# Shaping an antibody Fv against a DUF3572 protein

The target is a DUF3572 domain-containing protein from unclassified Rhodobacterales.

Target sequence: MVFDLASAEILAIKAIDWIAADNELFEIFLGSSGADLNDVKAGAKDNMFLGSVLDFILMDDDWVKAFCESKSFEFNEPFLARQFLPGGDLPNWT

Starting Fv, numbered sequentially along each chain: VH: QVQLQQSGAELVRPGTSVKISCKASGYTFNASEIGWVKQRPGHGLEWIGDIFSLLGITNYNEKFKGKATLTADTSSSTAYMQLSSLTSEDSAVYFCATNYKGNDYWGQGTTLTVSS VL: DIQMTQSSSSFSVSLGDRTTITCKASEDIGSAYAWFQQKPGNAPRLLISGLSGLQTGVPSRFSGSGSGKDYTLSITSLQTEDVATYYCQQRRSDPWTFGGGTKLEIK

Folding the sequences together gives this model.
């Protein structure tokens, strides 16, 4: 479950894995982001990149549902994870 | 069809190491999360850890850190688990498993016997 | 770690009867539960996930429910092929942990 930055990072890494397991979806992701495979591997350790992965999935409710069912997350958890990652709606006071 | 095929049973001496393989077919392995589970009579099922094959990132149950090492070879579509410094407590059946497009797939299991 | 406790290690049920298997979590796991079936010599088989529901190919006589700390697997009309050991699992936090198992037998 997502409740802090570390758990949000794990969810986003699982999102990369879920995208890349579908060749068609992965090609869409690479095309839209301008990333190549090496950029994705390096980006897995970059919390700004992890945030952008979630932005991609969050564009489509069917993707969110399929991802959550495959990786055992509640439907709202990708949204919560995005808020913990850079570029999300993180509170400055915590 | 998605299948996970594990290497055969092992009989080994205490203090040695063993490497169990899990070969995937029927899907794109280079982008897959492979989990590993230990089963002993009387101890049930224990999650050991998982590996994200594309990223090479591992996540371990703290209990198995230093005991298990997870790797993956995308060119052969194979995940590996190495168990080190074997004791009789490591005698068990070990499973690999993955979730692909919402469905669970499990290897057939690999029986490890550590005999002094 | 979150502990999952299955208080009954085994019990006997008549064919066609309704039965329930219970599991207690040491803390609130919400919908992050799963139920597995395992027959001797086979890998565990996922039956139900609290998040994704009944798995493909699993008969509809299986259902899962629960919230907070208390979870059940229900079989509404026991068949001979349902003789197995059943495990609950929490997926709330790492490490994912299993219950000790409950073996169903036919009277």
């Amino acid at each position: 479950m997502v409740f802090d930055l570390a758990s949000a990072e794990i969810l986003a890494i699982k999102a990369i894995d879920w995208i890349a397991a579908d060749n068609e979806l992965f090609e869409i992701f690479l095309g839209s982001s301008g990333a190549d495979l090496n950029d994705v591997k390096a980006g897995a350790k970059d919390n700004m990149f992890l945030g952008s992965v979630l932005d991609f999935i969050l564009m489509d409710d069917d993707w969110v549902k399929a991802f959550c069912e495959s990786k055992s997350f509640e439907f709202n958890e990708p949204f919560l994870a995005r808020q913990f990652l850079p570029g999300g709606d993180l509170p400055n006071w915590t | 069809q998605v299948q996970l095929q594990q290497s055969g049973a092992e009989l080994v001496r205490p203090g040695t190491s063993v490497k169990i393989s899990c070969k995937a077919s029927g899907y794109t392995f280079n982008a897959s999360e492979i989990g590993w589970v230990k089963q002993r009579p009387g101890h049930g099922l224990e999650w050991i850890g998982d590996i994200f094959s594309l990223l090479g990132i591992t996540n371990y149950n703290e209990k198995f850190k230093g005991k298990a090492t997870l790797t993956a070879d995308t060119s052969s579509s194979t995940a590996y688990m190495q168990l080190s410094s074997l004791t009789s407590e490591d005698s068990a059946v070990y499973f690999c498993a993955t979730n692909y497009k919402g469905n669970d797939y499990w290897g057939q299991g690999t029986t490890l016997t550590v005999s002094s | 770690d979150i502990q999952m406790t299955q208080s009954s290690s085994s019990f006997s049920v008549s064919l066609g009867d309704r039965t329930t298997i219970t599991c207690k979590a040491s803390e609130d796991i919400g919908s992050a539960y799963a139920w597995f079936q395992q027959k001797p010599g086979n890998a565990p088989r996922l039956l139900i996930s609290g998040l994704s529901g009944l798995q493909t190919g699993v008969p509809s006589r299986f259902s899962g429910s629960g919230s907070g700390k208390d979870y059940t697997l229900s079989i509404t009309s026991l068949q001979t092929e349902d003789v197995a050991t059943y495990y609950c699992q929490q997926r709330r936090s790492d490490p994912w942990t299993f219950g000790g198992g409950t073996k169903l037998e036919i009277k």

Every structure and binding outcome here is a computed prediction, and none has been measured.

## Loop positions near target E74, D17 and S72

What happens when VL S31G removes a serine side chain from CDR-L1?

Prediction: The mutant scores far below the reference, meaning the best design so far, here the starting Fv. The serine only grazes target E74, yet with glycine the complex cannot be modelled with confidence. Glycine frees the backbone, so it may unsettle the loop.

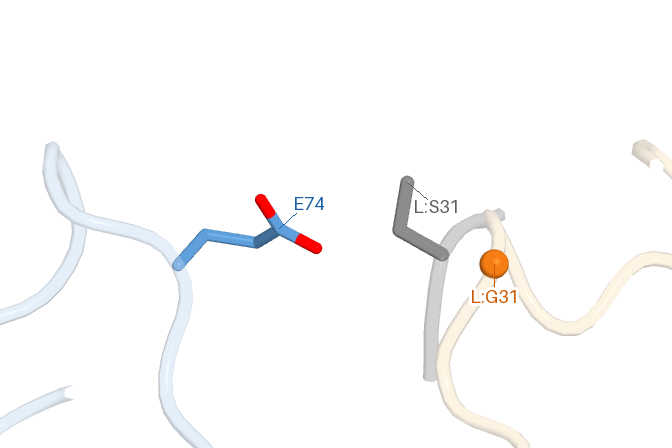
VL S31G near target E74, with the old side chain in gray, the new residue in orange and the target's residues in blue. Each close-up shows one of several predicted models, with close polar atoms joined by dashes; the discussion ignores those that don't recur across predictions.

How does a larger aromatic ring fare in CDR-H2, with VH F52W?

Prediction: It scores far below the reference. The phenylalanine rests against I13, K14 and D17 on a target helix, whereas tryptophan yields no reliable placement. The double ring is probably too bulky for this spot.

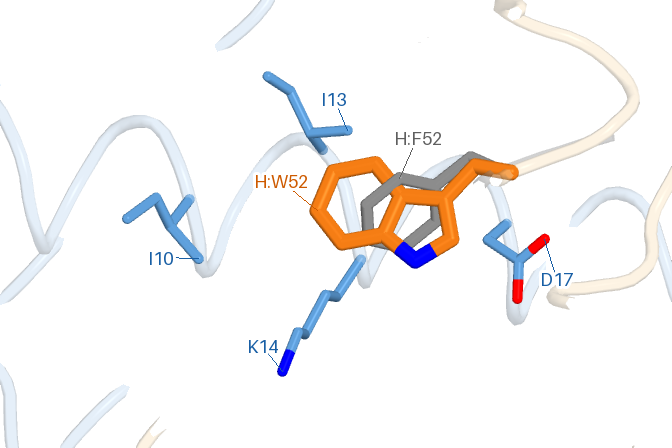
VH F52W beside target I10, I13, K14 and D17.

What comes of trading serine for leucine in CDR-H1, with VH S32L?

Prediction: This mutant scores above the reference and takes its place. The serine's backbone hydrogen-bonds to target D17, while the leucine merely brushes that residue. The contacts do not explain the gain, though leucine might help support the loop's shape.

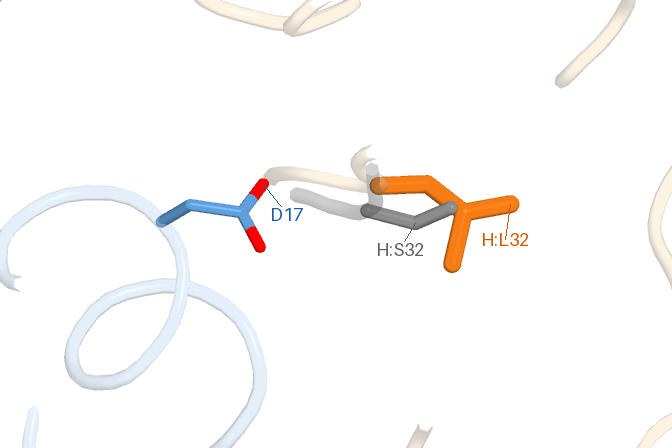
VH S32L next to target D17.

With VH S32L carried forward, what does VL R91H do in CDR-L3?

Prediction: It scores level with the reference, so arginine stays. Arginine hydrogen-bonds to target S72 and packs against it; histidine hardly reaches it, and VL W96 loses its contact there too. New hydrogen bonds, from VH T28 to target N23 and VL S31 to target E74, may offset these losses.

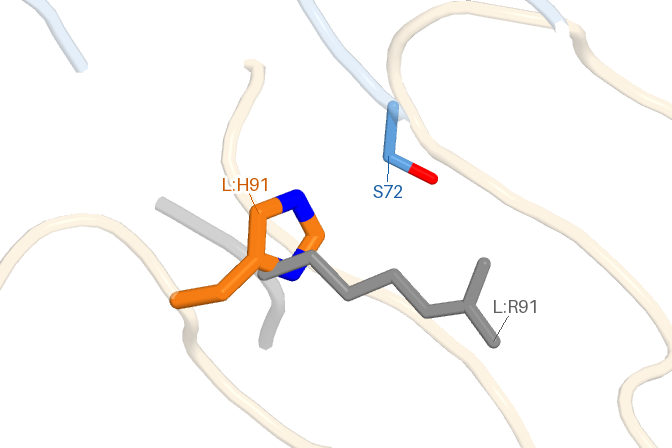
VL R91H next to target S72.

## The VH loops along the target's helices

What if VH L55H puts a polar ring into CDR-H2?

Prediction: The mutant scores below the reference. Leucine lies against target I16 and A44. Histidine keeps A44 and adds a hydrogen bond to target D17, and VH I57 also reaches A44, but the I16 contact disappears. Nonpolar packing seems to be worth more here than an added polar bond.

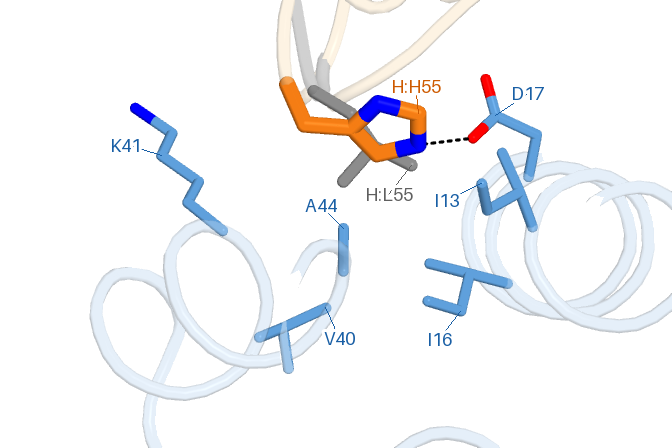
VH L55H among target I13, I16, D17, V40, K41 and A44.

How does CDR-H1 respond to the long, positively charged side chain of VH N30R?

Prediction: Arginine scores below the reference's asparagine. Both hydrogen-bond to target N23 and touch target F26, and arginine adds packing against N23. The contacts leave the drop unexplained; confining a flexible, charged side chain may carry a cost.

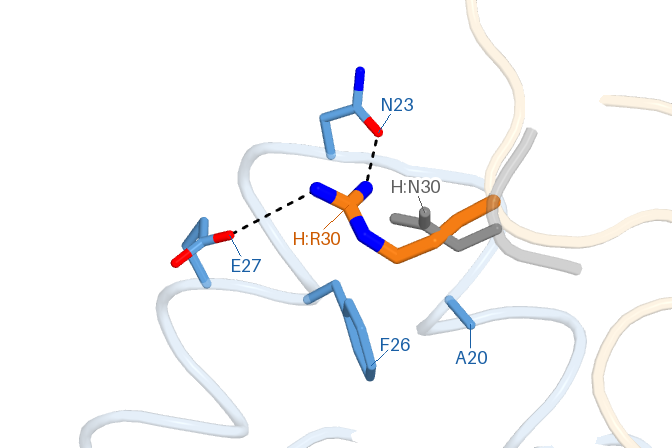
VH N30R beside target A20, N23, F26 and E27.

What does arginine do in place of a CDR-H2 leucine, with VH L54R?

Prediction: This mutant scores far below the reference. Leucine nestles against target L37 and K41, and with arginine no dependable model of the complex emerges. A positive charge plausibly suits neither the hydrophobic L37 nor the like-charged K41.

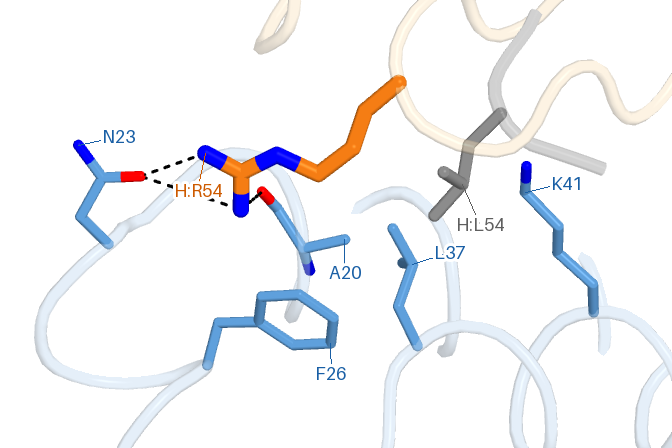
VH L54R with target A20, N23, F26, L37 and K41.

What follows when VH G102N gives a CDR-H3 glycine a side chain?

Prediction: The result scores far below the reference. Glycine only skims target S70, while asparagine packs against it and hydrogen-bonds to its backbone. VH F29 also gains contact with target N23 and F26. These additions do not account for the fall, so the loop may need glycine's small size or unusual backbone angles.

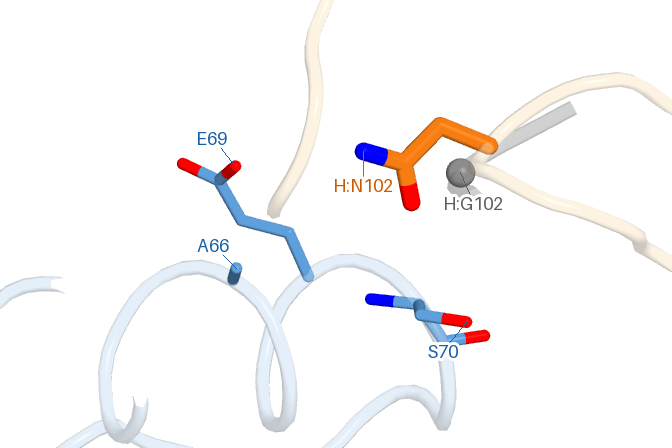
VH G102N near target A66, E69 and S70.

Where does VH F29S land, replacing a CDR-H1 aromatic ring with a small hydroxyl side chain?

Prediction: It scores about even with the reference and is not kept. Phenylalanine has no consistent contact with the target, whereas serine touches target A21. That contact may be too minor to matter, or may be offset by lost support within the loop.

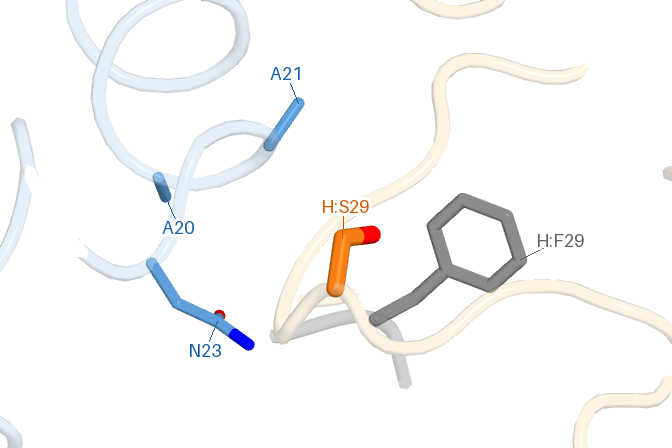
VH F29S near target A20, A21 and N23.

## Around target S72–F75 and A20–F26

What is the effect of enlarging a CDR-L1 alanine, with VL A32L?

Prediction: The mutant scores above the reference, and the mutation is carried forward with VH S32L. Alanine makes no lasting target contact, but leucine reaches S72, F73 and E74 in a target loop. Covering this loop probably supplies the gain, although other contacts shift too. VL L51 trades target F73 for E69 and F75, and VH N30 gains a hydrogen bond to the backbone of target A20. Meanwhile, VH E33 loses its salt bridge to target K14, and VH F52 loses touch with target I13.

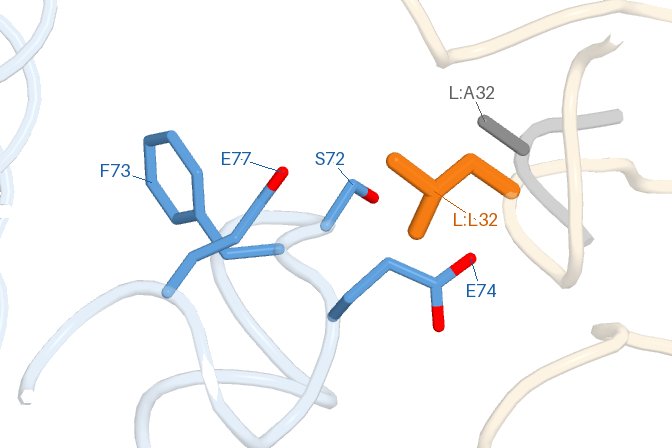
VL A32L beside target S72, F73, E74 and E77.

On this new reference, how does a ring compare with an amide in CDR-H1, with VH N30F?

Prediction: The two score alike, and asparagine remains. Phenylalanine gives up the hydrogen bonds to target N23 and the A20 backbone, but lies against A20, N23 and F26, while VH F52 regains target I13. Packing apparently can stand in for these bonds, which also suggests that bulk alone is not arginine's problem at this position.

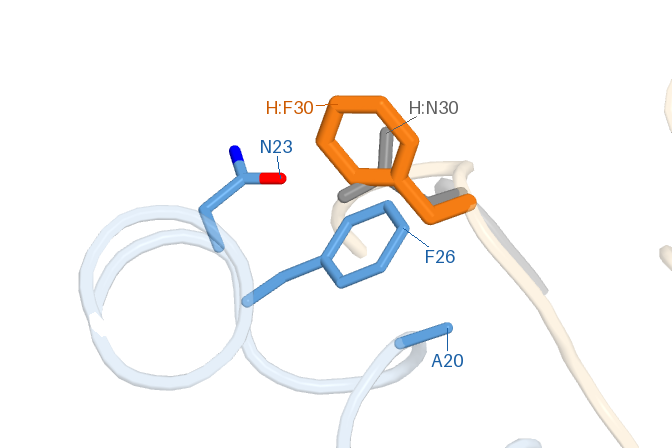
VH N30F beside target A20, N23 and F26.

What does the extra methyl group of VL S31T mean for CDR-L1?

Prediction: The mutant scores on a par with the reference, which keeps its serine. That serine now makes a backbone hydrogen bond to target E74; threonine retains it and adds a side-chain bond. Since either serves and glycine does not, a steady backbone may matter more than the extra bond.

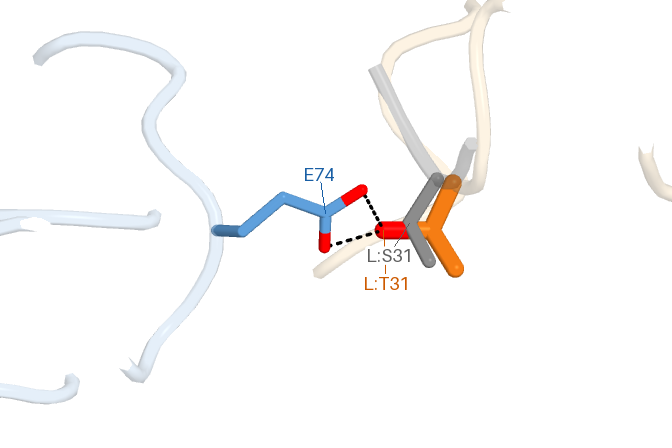
VL S31T next to target E74.

What happens when VL L51I moves a side-chain branch closer to the backbone in CDR-L2?

Prediction: It scores much like the reference, so leucine stays. Both isomers touch target E69 and F75. Isoleucine loses target S72, but VL R91 hydrogen-bonds to that residue and VH F52 picks up target I13. This surface seems to accept either nonpolar shape.

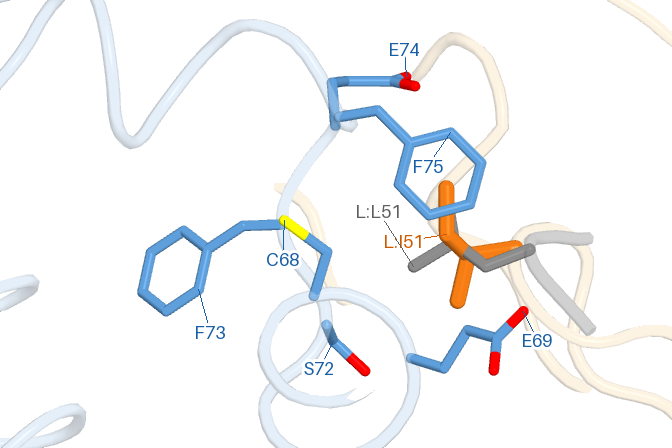
VL L51I among target C68, E69, S72, F73, E74 and F75.

How does a shorter branched side chain do in CDR-L1, with VL L32V?

Prediction: Valine scores roughly level with the reference and is not adopted. It still meets target S72 and E74, while contact with F73 passes to VL L51. VL R92 also gains a backbone-to-backbone hydrogen bond with target M1. The position appears to favor something nonpolar and larger than alanine, with some latitude in length.

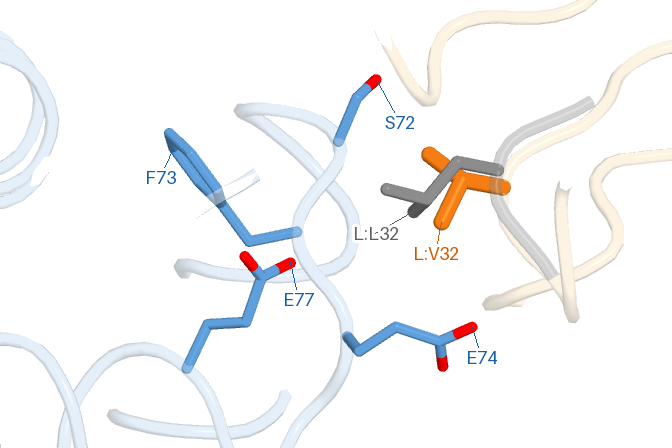
VL L32V beside target S72, F73, E74 and E77.

## CDR-H2 at target K14 and D17

What if VH F52I exchanges the CDR-H2 ring for a branched aliphatic side chain?

Prediction: This mutant scores above the reference and replaces it. Isoleucine packs against target K14 and D17, just as phenylalanine does. VH E33 recovers its salt bridge to K14, while VH N30 stops packing against target A20. The smaller residue may leave room for that charge pair, a reading consistent with tryptophan's poor showing.

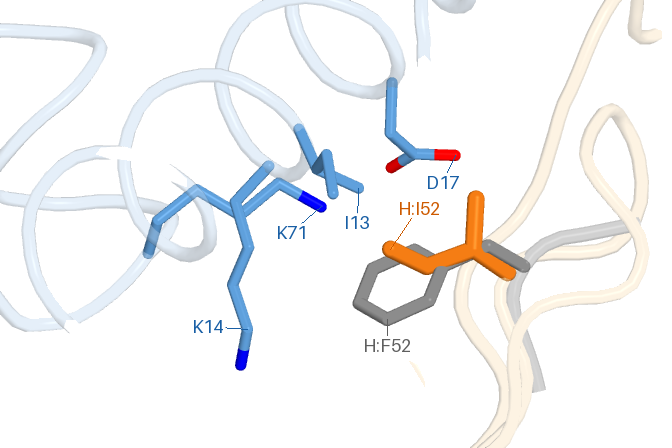
VH F52I beside target I13, K14, D17 and K71.

## The whole interface

The best design overall combines VH S32L/F52I with VL A32L. It scores far above the starting Fv, and its interface is predicted with confidence.

Final Fv: VH: QVQLQQSGAELVRPGTSVKISCKASGYTFNALEIGWVKQRPGHGLEWIGDIISLLGITNYNEKFKGKATLTADTSSSTAYMQLSSLTSEDSAVYFCATNYKGNDYWGQGTTLTVSS VL: DIQMTQSSSSFSVSLGDRTTITCKASEDIGSLYAWFQQKPGNAPRLLISGLSGLQTGVPSRFSGSGSGKDYTLSITSLQTEDVATYYCQQRRSDPWTFGGGTKLEIK

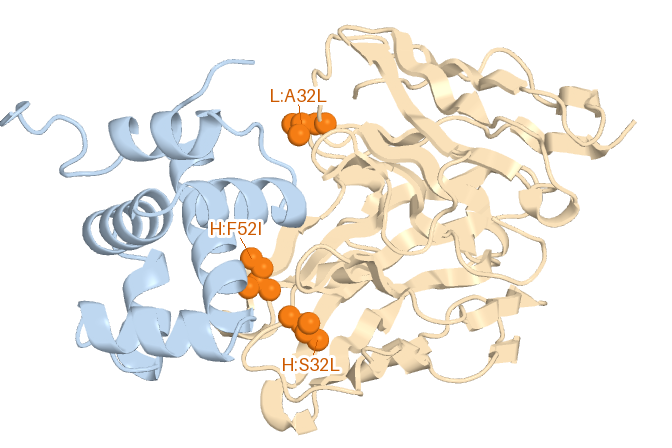
The final complex, with the target in pale blue, the binder in pale orange and the side chains that differ from the start as orange spheres.

Along the target's helices, the predictions favor medium-sized nonpolar side chains in CDR-H2: VH I52 against target K14 and D17, VH L54 against L37, VH L55 against I16, K41 and A44, and VH I57 against I13. Polar contacts accompany this patch. VH E33 pairs with target K14 and K71, and VH N99 hydrogen-bonds to target S70, though neither is tested by mutation. VH position 30 accepts asparagine or phenylalanine against target N23 and F26, and VH position 32 prefers leucine to serine despite little direct contact.

At the target's S72–F75 loop, the predictions favor branched nonpolar residues: leucine or valine at VL position 32, and leucine or isoleucine at VL position 51. Serine or threonine at VL position 31 supplies a backbone hydrogen bond to target E74.

They disfavor tryptophan at VH position 52, arginine at VH positions 30 and 54, histidine at VH position 55, asparagine in place of VH G102, and glycine at VL position 31. Against this target, well-fitted nonpolar packing appears a surer route to better predicted binding than an extra hydrogen bond.